Designing a minibinder for a MarR family regulator

How does one small protein cover a surface that is greasy in one region and charged in the next? That is the problem posed by this MarR family transcriptional regulator from Bacteroidota, where aromatic and aliphatic side chains lie near a polar patch rich in lysine and arginine.

Target: MKLEEEIRQKTFKDPFIKAVININFTSVWLNARQNQVIKPYGISIQQFNILRILKGQYPNTAPLKLLTERMIDKMSNTSRLVEKLRTKNLVERHICPDNRRQVDIIITEKGLELVNEVSDVLDRLFAEINKLSDDEAEELNRLLDKIRS

Starting binder, 93 residues: DDDDDDDDMTADEFMRRFLSMMQDFLDDDDDGDDDDDDDDDQALRFLTDFLNMFSFMDFDDDDDDGGGSSFGRAFRAMKKMMAKLQEKIAKRQ

Predicted starting complex, target first:
């Protein structure tokens, strides 16, 4: 017990290890805040991210493969997320006649309106939580990039 | 920076706040649609990634009678939450 406590204290006194933990914590904190403000609109943040990608393709369709490639969270089941959006009339899906494994997706007008509303809410959230000066944000970006270099 | 006590988050505070965030993240009502499944999947990933940073620590303290630190109690609560999510996700299949 005392040895375990001493190891834990050493870990949290190392400034770099503390920063790594803090980066992970902050990422989760940001995701939780976004989900909190998005949820009243009847979608998850992963569903919103799909709508954003599809808005960028509008008025063209996008194959399911494109959505999978552009999702930041590679562990998400994109096909399942698209089906949830379809049942809410936010997207339409068409099976490609030439390749039954290829699904083409297009955002609906209802989906476009929702994406725009949620984008506005998220812009306000980010403005509310932004406590950094431009110089501080630039330094943070430099330091984060340095970790991965 | 000589003032660690008020501005720096202790290990116990990190764990407590992370547990609280996960509880809040999952505390939304079940409105009967599939959107809760998205939250469950994401929470499992967050818990897994966060707890893996502490995988070198052994909190296999099975006695609940006050031998555990607040850090250890939060760690065990998160492991229980993760196990519950894994069971819930397995039942979808």
């Amino acid at each position: 017990m005392k040895l375990e406590e001493e190891i834990r204290q050493k870990t949290f006194k190392d400034p770099f290890i503390k920063a790594v933990i803090n980066i992970n914590f902050t990422s989760v904190w940001l995701n939780a805040r976004q989900n909190q403000v998005i949820k009243p609109y009847g979608i998850s943040i992963q569903q919103f991210n799909i709508l954003r990608i599809l808005k960028g393709q509008y008025p063209n369709t996008a194959p399911l493969k494109l959505l999978t490639e552009r999702m930041i969270d590679k562990m998400s089941n994109t096909s399942r997320l698209v089906e949830k959006l379809r049942t809410k009339n936010l997207v339409e899906r068409h099976i490609c006649p030439d390749n039954r494994r290829q699904v083409d997706i297009i955002i609906t007008e209802k989906g476009l309106e929702l994406v725009n509303e949620v984008s506005d809410v998220l812009d306000r959230l980010f403005a509310e939580i932004n406590k950094l000066s431009d110089d501080e944000a630039e330094e943070l970006n430099r330091l984060l990039d340095k970790i991965r270099s | 920076d000589d003032d660690d006590d008020d501005d720096d988050m202790t290990a116990d505070e990190f764990m407590r706040r992370f547990l609280s965030m996960m509880q809040d993240f999952l505390d939304d009502d079940d409105d009967g649609d599939d959107d809760d499944d998205d939250d469950d999947d994401q929470a499992l990933r967050f818990l897994t990634d966060f707890l893996n940073m502490f995988s070198f620590m052994d909190f296999d303290d099975d006695d609940d009678d006050g031998g555990g630190s607040s850090f250890g109690r939060a760690f065990r609560a998160m492991k229980k939450m993760m196990a519950k999510l894994q069971e819930k996700i397995a039942k979808r299949q």

All structures here are computed, and the binding outcomes are judged from those models, not measured. Every substitution is in the binder, and each variant is compared with the reference, the best design so far.

1. What do proline in place of Ala11, asparagine in place of Asp35, tyrosine in place of Asp39 and leucine in place of Phe59 do to affinity? Prediction: they raise it. Binder Asn35 keeps a hydrogen bond to target Gln47, trades the salt bridge with target Lys88 for a hydrogen bond, and reaches the backbone of target Gly42. Tyr39 gives up a salt bridge to target Lys39 and rests against target Asn35. Pro11 still meets target Phe12, while Leu59 leaves target Glu4. The credit cannot be divided, and all four enter the reference.

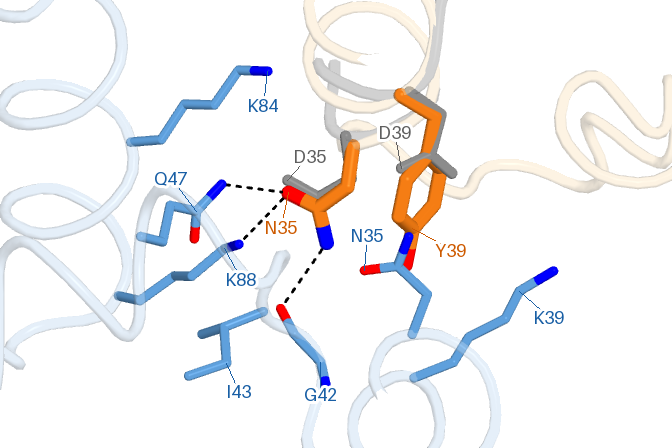
Asparagine in place of Asp35 and tyrosine in place of Asp39 near target Asn35, Lys39, Gly42, Gln47 and Lys88, with old side chains gray, new ones orange and target residues blue. Each close-up shows one of several predicted models, with close polar atoms joined by dashes; a bond that most other predictions lack is treated as absent in the text.

2. Can we put leucine in place of Met57 without losing binding? Prediction: yes, binding should hold steady. Methionine lies against target Arg8 and Thr11, whereas leucine finds no lasting partner, so those contacts seem to matter little. The reference stays.

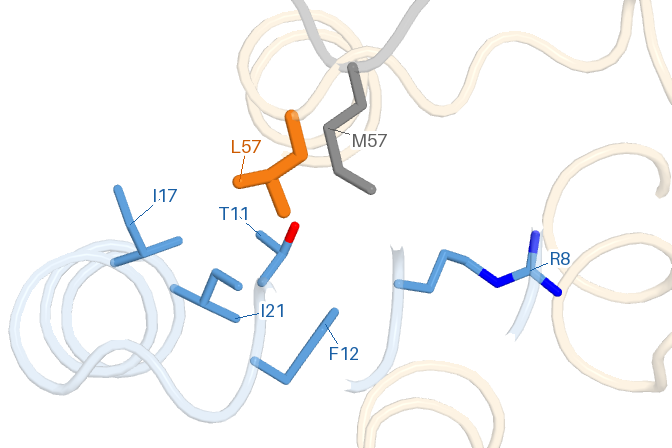
Leucine in place of Met57, with target Arg8, Thr11 and Phe12.

3. Threonine in place of Asp37: keep, cut or indifferent? Prediction: cut, for binding worsens greatly. Asp37, in the binder's second helix, forms a salt bridge with target Arg80. Threonine is uncharged, and the variant cannot be placed reliably on the target. The charge pair may be an anchor, though this uncertain model cannot show what fails.

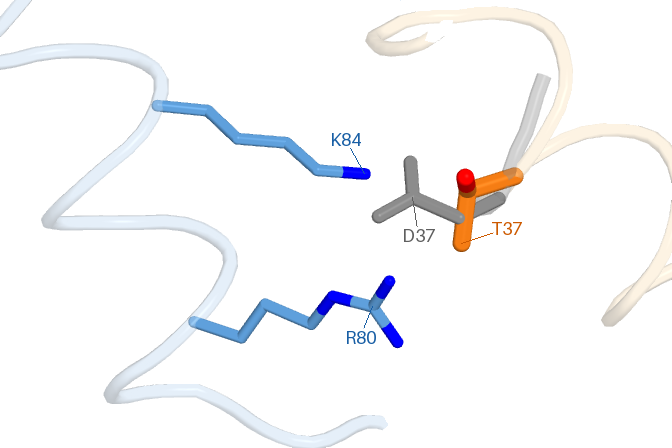
Threonine in place of Asp37, with target Arg80 and Lys84.

4. What happens to affinity with glutamine in place of both Asn35 and Asp37, asparagine in place of Arg45 and histidine in place of Asp65? Prediction: it falls steeply. No trustworthy binding arrangement emerges. The variant removes the charges that pair with target Arg80 and Asp73, and lengthens the amide that reaches target Gly42. Losing Asp37 could suffice, but it is not isolated here.

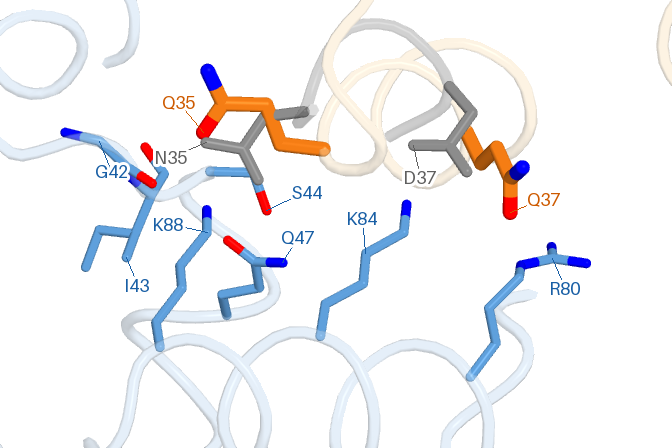
Glutamine in place of Asn35 and Asp37, with target Gly42, Gln47, Arg80 and Lys88.

5. Can binding survive leucine in place of both Asn35 and Phe46, isoleucine in place of Leu44 and tyrosine in place of Phe71? Prediction: not intact, as it likely drops. Leu35 sits against target Gly42, Ile43 and Ser44, but its side chain cannot form hydrogen bonds. Leu46 only grazes target Val28, where phenylalanine covered both Val28 and Asn31. Tyr71 loses target Phe12, and position 44 has no regular partner either way. Several losses may add up.

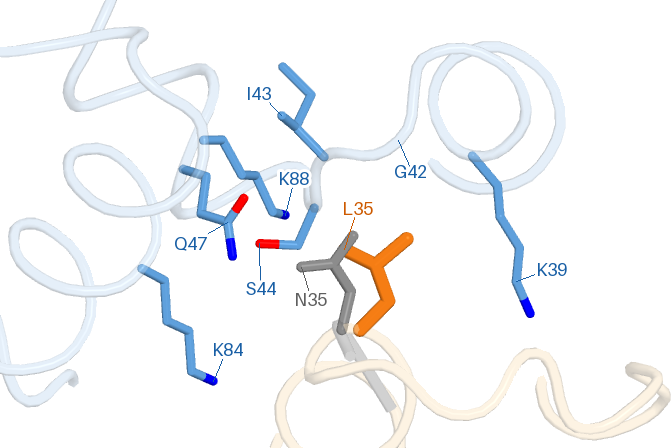
Leucine in place of Asn35, with target Gly42, Ile43, Ser44, Gln47 and Lys88.

6. What is the call on glutamate in place of Asp38 with lysine in place of Ser55? Prediction: keep, since binding improves. Glu38 preserves the hydrogen bonds to target Ser44 and Gln47 and the salt bridge to target Lys84, but loses a backbone hydrogen bond to target Gln46. Position 55 makes no consistent contact before or after. The contacts do not explain the gain, and both substitutions join the reference.

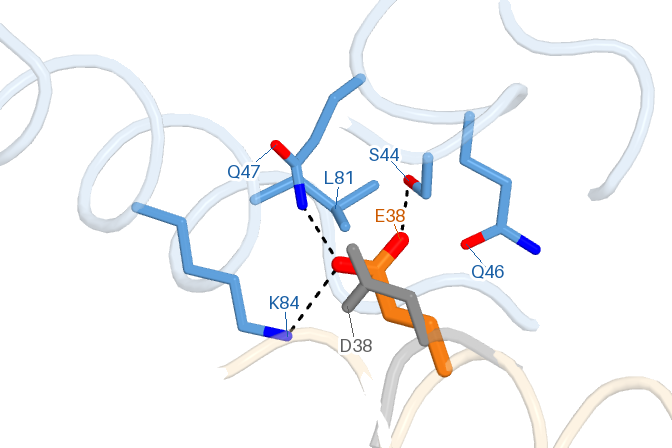
Glutamate in place of Asp38, with target Ser44, Gln46, Gln47, Leu81 and Lys84.

7. How does proline in place of Asp31 affect affinity? Prediction: it leaves it about the same. This loop position loses its salt bridge to target Lys39, while binder Tyr39 settles against that lysine. The bridge may be worth little, or the new contact may offset it. Proline is not adopted.

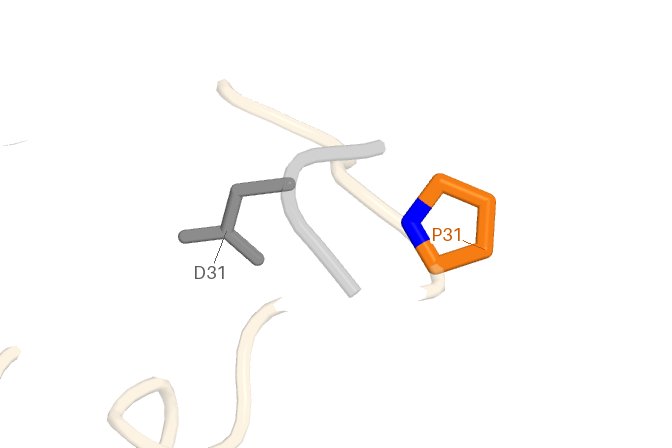
Proline in place of Asp31, with the old binder laid onto the new pose and no target residue close enough to draw.

8. Could we introduce leucine in place of Met21, aspartate in place of Glu38, glutamine in place of Phe46 and tryptophan in place of Met57 without a penalty? Prediction: yes, binding should stay roughly level. Leu21 loses target Val28 and Gln46 loses target Asn31, while Asp38 retains the main polar contacts. The binder shifts, and Trp57 lies across target Ile17, Val20 and Ile21. That new nonpolar contact may balance the losses. The reference is unchanged.

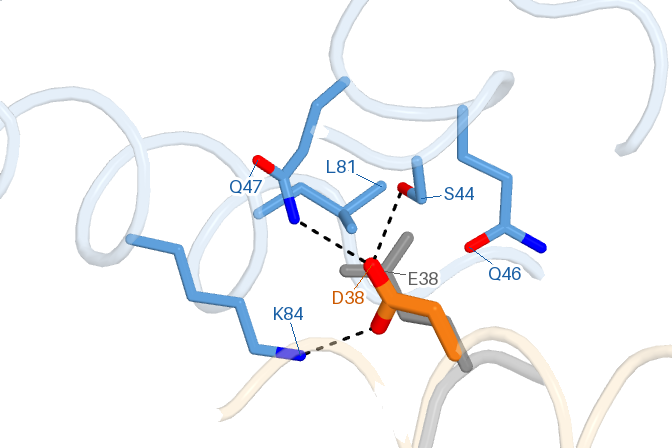
Aspartate in place of Glu38, with target Ser44, Gln47 and Lys84.

9. Should we keep asparagine in place of Asp33 with lysine in place of Asp65? Prediction: it is a matter of indifference, as binding is flat. Both sit in loops. Asp65 only brushes target Lys2, and neither new residue engages the target, which may explain why these charges are dispensable. Neither substitution goes forward.

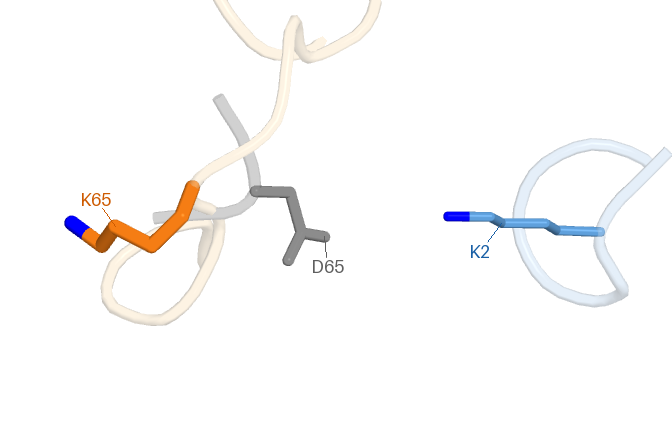
Lysine in place of Asp65, with target Lys2.

10. What do phenylalanine in place of Met9, tryptophan in place of Phe18, tyrosine in place of Asp37 and alanine in place of Glu38 do to affinity? Prediction: they reduce it severely. The complex can no longer be modelled with confidence. Gone are the carboxylates that engage target Arg80, Lys84, Ser44 and Gln47, a plausible cause. A bulkier ring at position 18, which faces target Phe25 and Val28, could also contribute.

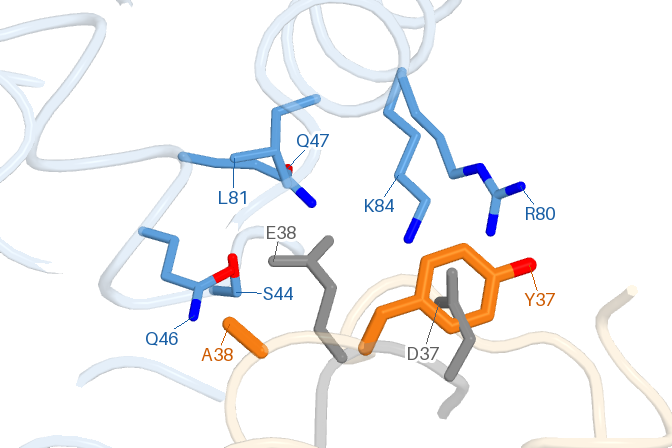
Alanine in place of Glu38 and tyrosine in place of Asp37, laid onto the earlier design's pose, with target Ser44, Gln47, Arg80 and Lys84.

11. Is binding safe with phenylalanine in place of Met21, glutamine in place of Phe25, aspartate in place of Phe46 and proline in place of Ser70? Prediction: no, it likely weakens. Phe21 adds contact with target Ala32, but binder Gln25 loses target Asn35. Asp46 loses target Asn31 and sets a charge beside the nonpolar target Val28. Position 70 stays off the interface. Exchanging interface rings for polar groups is the likeliest cost.

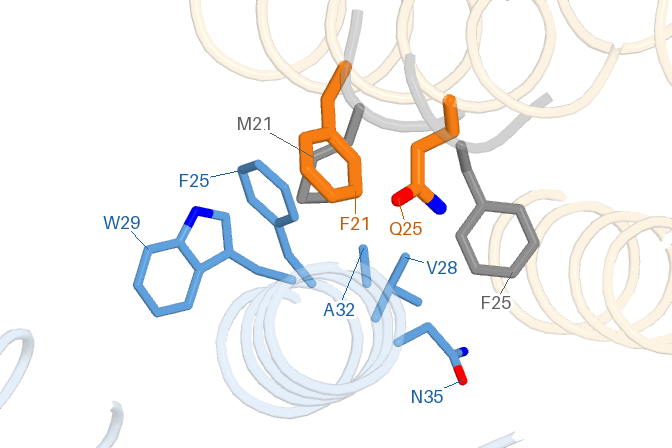
Phenylalanine in place of Met21 and glutamine in place of Phe25, with target Phe25, Val28, Trp29, Ala32 and Asn35.

12. Glutamine in place of Asp28: keep, cut or indifferent? Prediction: keep, because binding improves. This residue in the first helix retains its backbone hydrogen bond to target Lys39, and the longer, neutral side chain now also lies against that lysine. Elsewhere, Pro11 gains target Lys10 and Thr11, and Phe50 gains target Phe25, although Phe54 and Phe71 each lose a contact. The benefit may therefore be partly indirect. Gln28 enters the reference.

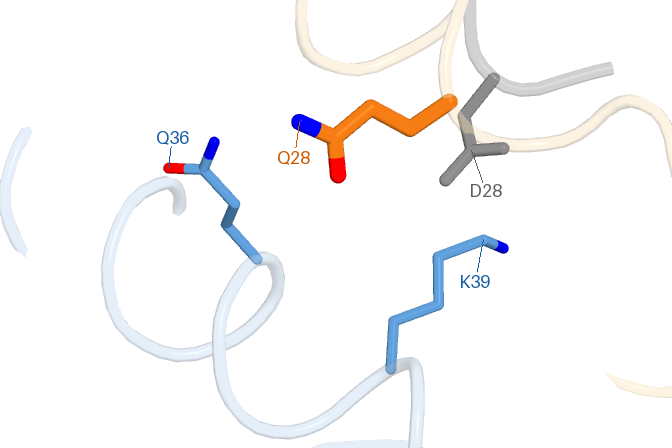
Glutamine in place of Asp28, with target Gln36 and Lys39.

13. What does glutamine in place of Phe46, on its own, do to affinity? Prediction: it reduces it. Glutamine still touches target Val28 but not Asn31, and binder Pro11 and Phe25 lose contacts too. A broad nonpolar ring seems to fill this spot better than a flexible amide. In variant 8, the accompanying substitutions or the different reference may have masked this cost.

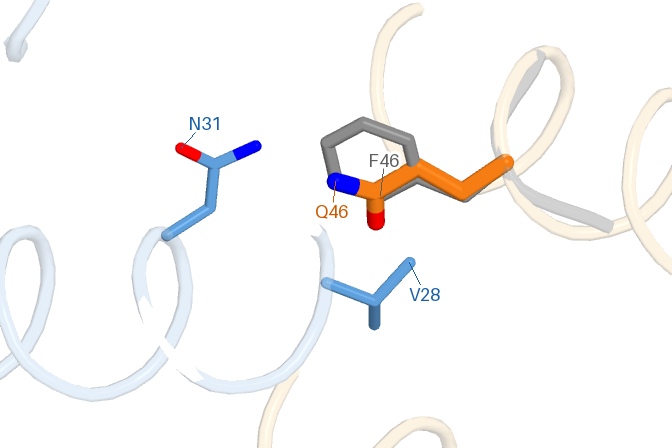
Glutamine in place of Phe46, with target Val28 and Asn31.

14. Can we combine asparagine in place of Thr10 with glutamine in place of Phe46 and preserve binding? Prediction: no, it likely drops sharply. Position 46 again loses target Asn31. Thr10, in the loop before the first helix, skims target Lys10 and Phe12, and asparagine skims only the latter. The steeper fall than in variant 13 suggests that Asn10 adds a cost, which such faint contacts hardly explain.

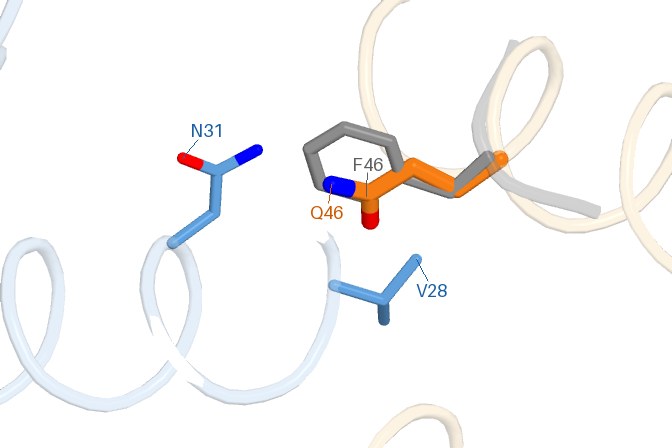
Glutamine in place of Phe46, with target Val28 and Asn31.

15. What is the verdict on asparagine in place of Thr10 with phenylalanine in place of Met57? Prediction: cut, as binding worsens. In the current reference, Met57 reaches target Ile17, Val20 and Ile21, and phenylalanine misses the last of these. Pro11 also loses target Lys10 and Thr11. Since leucine and tryptophan appeared at position 57 without a net loss, Asn10 may bear some of the blame.

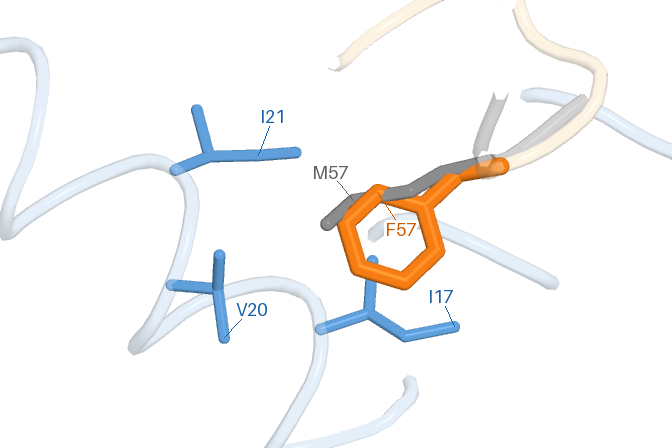
Phenylalanine in place of Met57, with target Ile17, Val20 and Ile21.

16. How does affinity respond to leucine in place of Phe14, phenylalanine in place of Tyr39, lysine in place of Arg45 and tyrosine in place of Phe54? Prediction: it falls a long way. Leu14 loses target Asn22, Tyr54 leaves target Ile21, and Lys45 fails to reproduce the salt bridge to target Asp73. Phe39 rests on target Asn35. These exchanges look conservative, yet ring size, an added hydroxyl and arginine's reach could each matter.

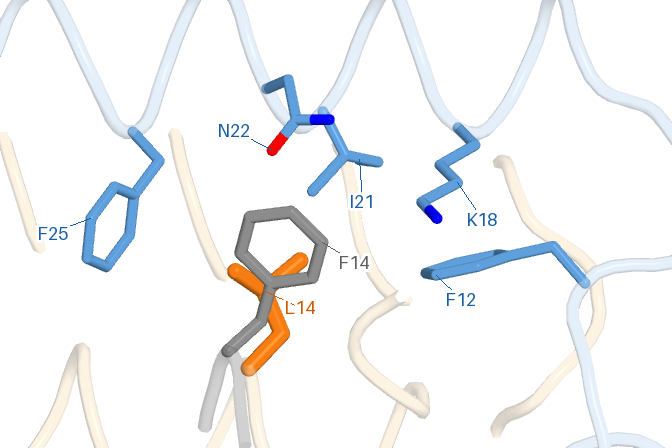
Leucine in place of Phe14, with target Phe12, Ile21, Asn22 and Phe25.

17. Can we use asparagine in place of Thr10 and leucine in place of Met21 at no cost to binding? Prediction: no, binding likely declines. Leu21 meets the same target residues as methionine, namely Phe25, Val28 and Trp29. However, the binder shifts, Asn10 drifts off the target, Pro11 loses target Lys10 and Thr11, and Phe14 loses target Asn22. Either substitution might unsettle the first helix.

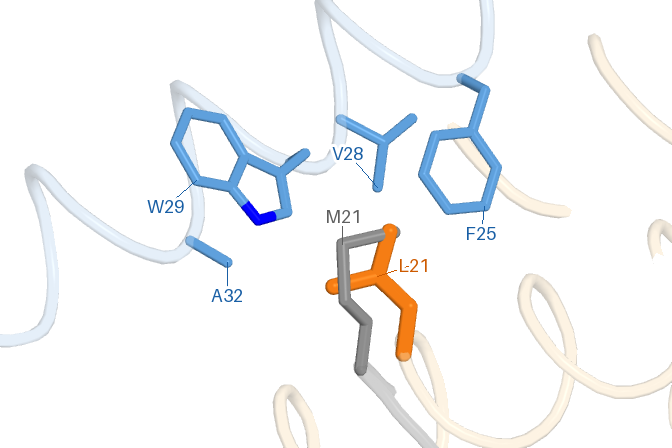
Leucine in place of Met21, with target Phe25, Val28 and Trp29.

18. Alanine in place of Asp7 with leucine in place of Met21: keep, cut or indifferent? Prediction: cut, for binding weakens. Position 7 has no stable contact, and Leu21 retains methionine's partners. Yet Pro11 again loses target Lys10 and Thr11, and binder Phe25 loses target Asn35. Branched leucine may seat the helix less well, though it is never tried alone and was tolerated in variant 8.

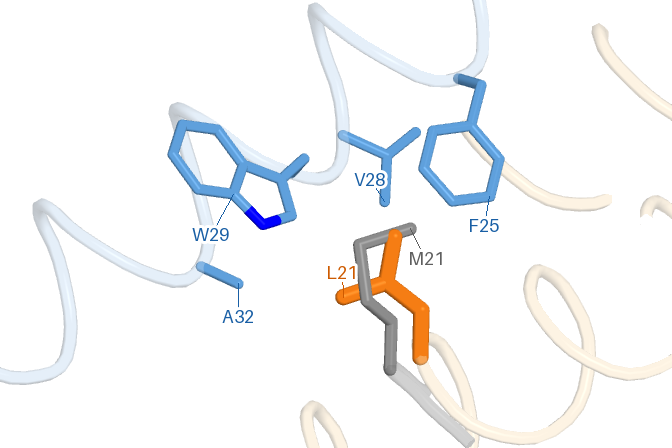
Leucine in place of Met21, with target Phe25, Val28, Trp29 and Ala32.

The best design overall is variant 12, which has a confidently modelled interface and is predicted to bind far better than the start. It carries forward Pro11, Gln28, Asn35, Glu38, Tyr39, Lys55 and Leu59.

Final binder: DDDDDDDDMTPDEFMRRFLSMMQDFLDQDDDGDDNDDEYDDQALRFLTDFLNMFKFMDLDDDDDDGGGSSFGRAFRAMKKMMAKLQEKIAKRQ

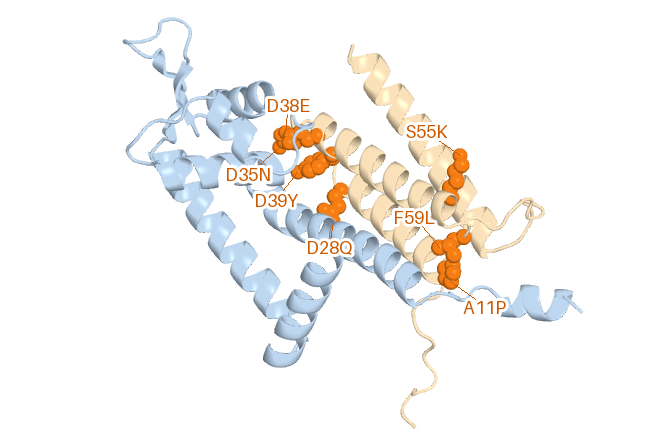
The whole final complex, with the target pale blue, the binder pale orange and side chains that differ from the start as orange spheres.

So what does this target want? At its basic patch, the predictions favor aspartate at binder position 37, paired with target Arg80 and Lys84, and an acid at 38 that also hydrogen bonds to target Ser44 and Gln47. Nearby they favor Asn35 for its hydrogen bonds, Arg45 opposite target Asp73, and glutamine over aspartate at 28, beside target Lys39.

Along the target's nonpolar face, from Phe12 to Ala32, they favor phenylalanine at binder positions 14, 18, 25, 46 and 54, methionine at 21 and 53, and a nonpolar residue at 57. The clearest evidence is for Asp37, Phe46 and Gln28, each tested by a single substitution. The rest comes largely from combined substitutions or modelled contacts.

The predictions argue against removing the charge at 37, making 46 polar and, less certainly, putting asparagine at 10 or leucine at 21. Loop aspartates 31, 33 and 65 appear free to vary.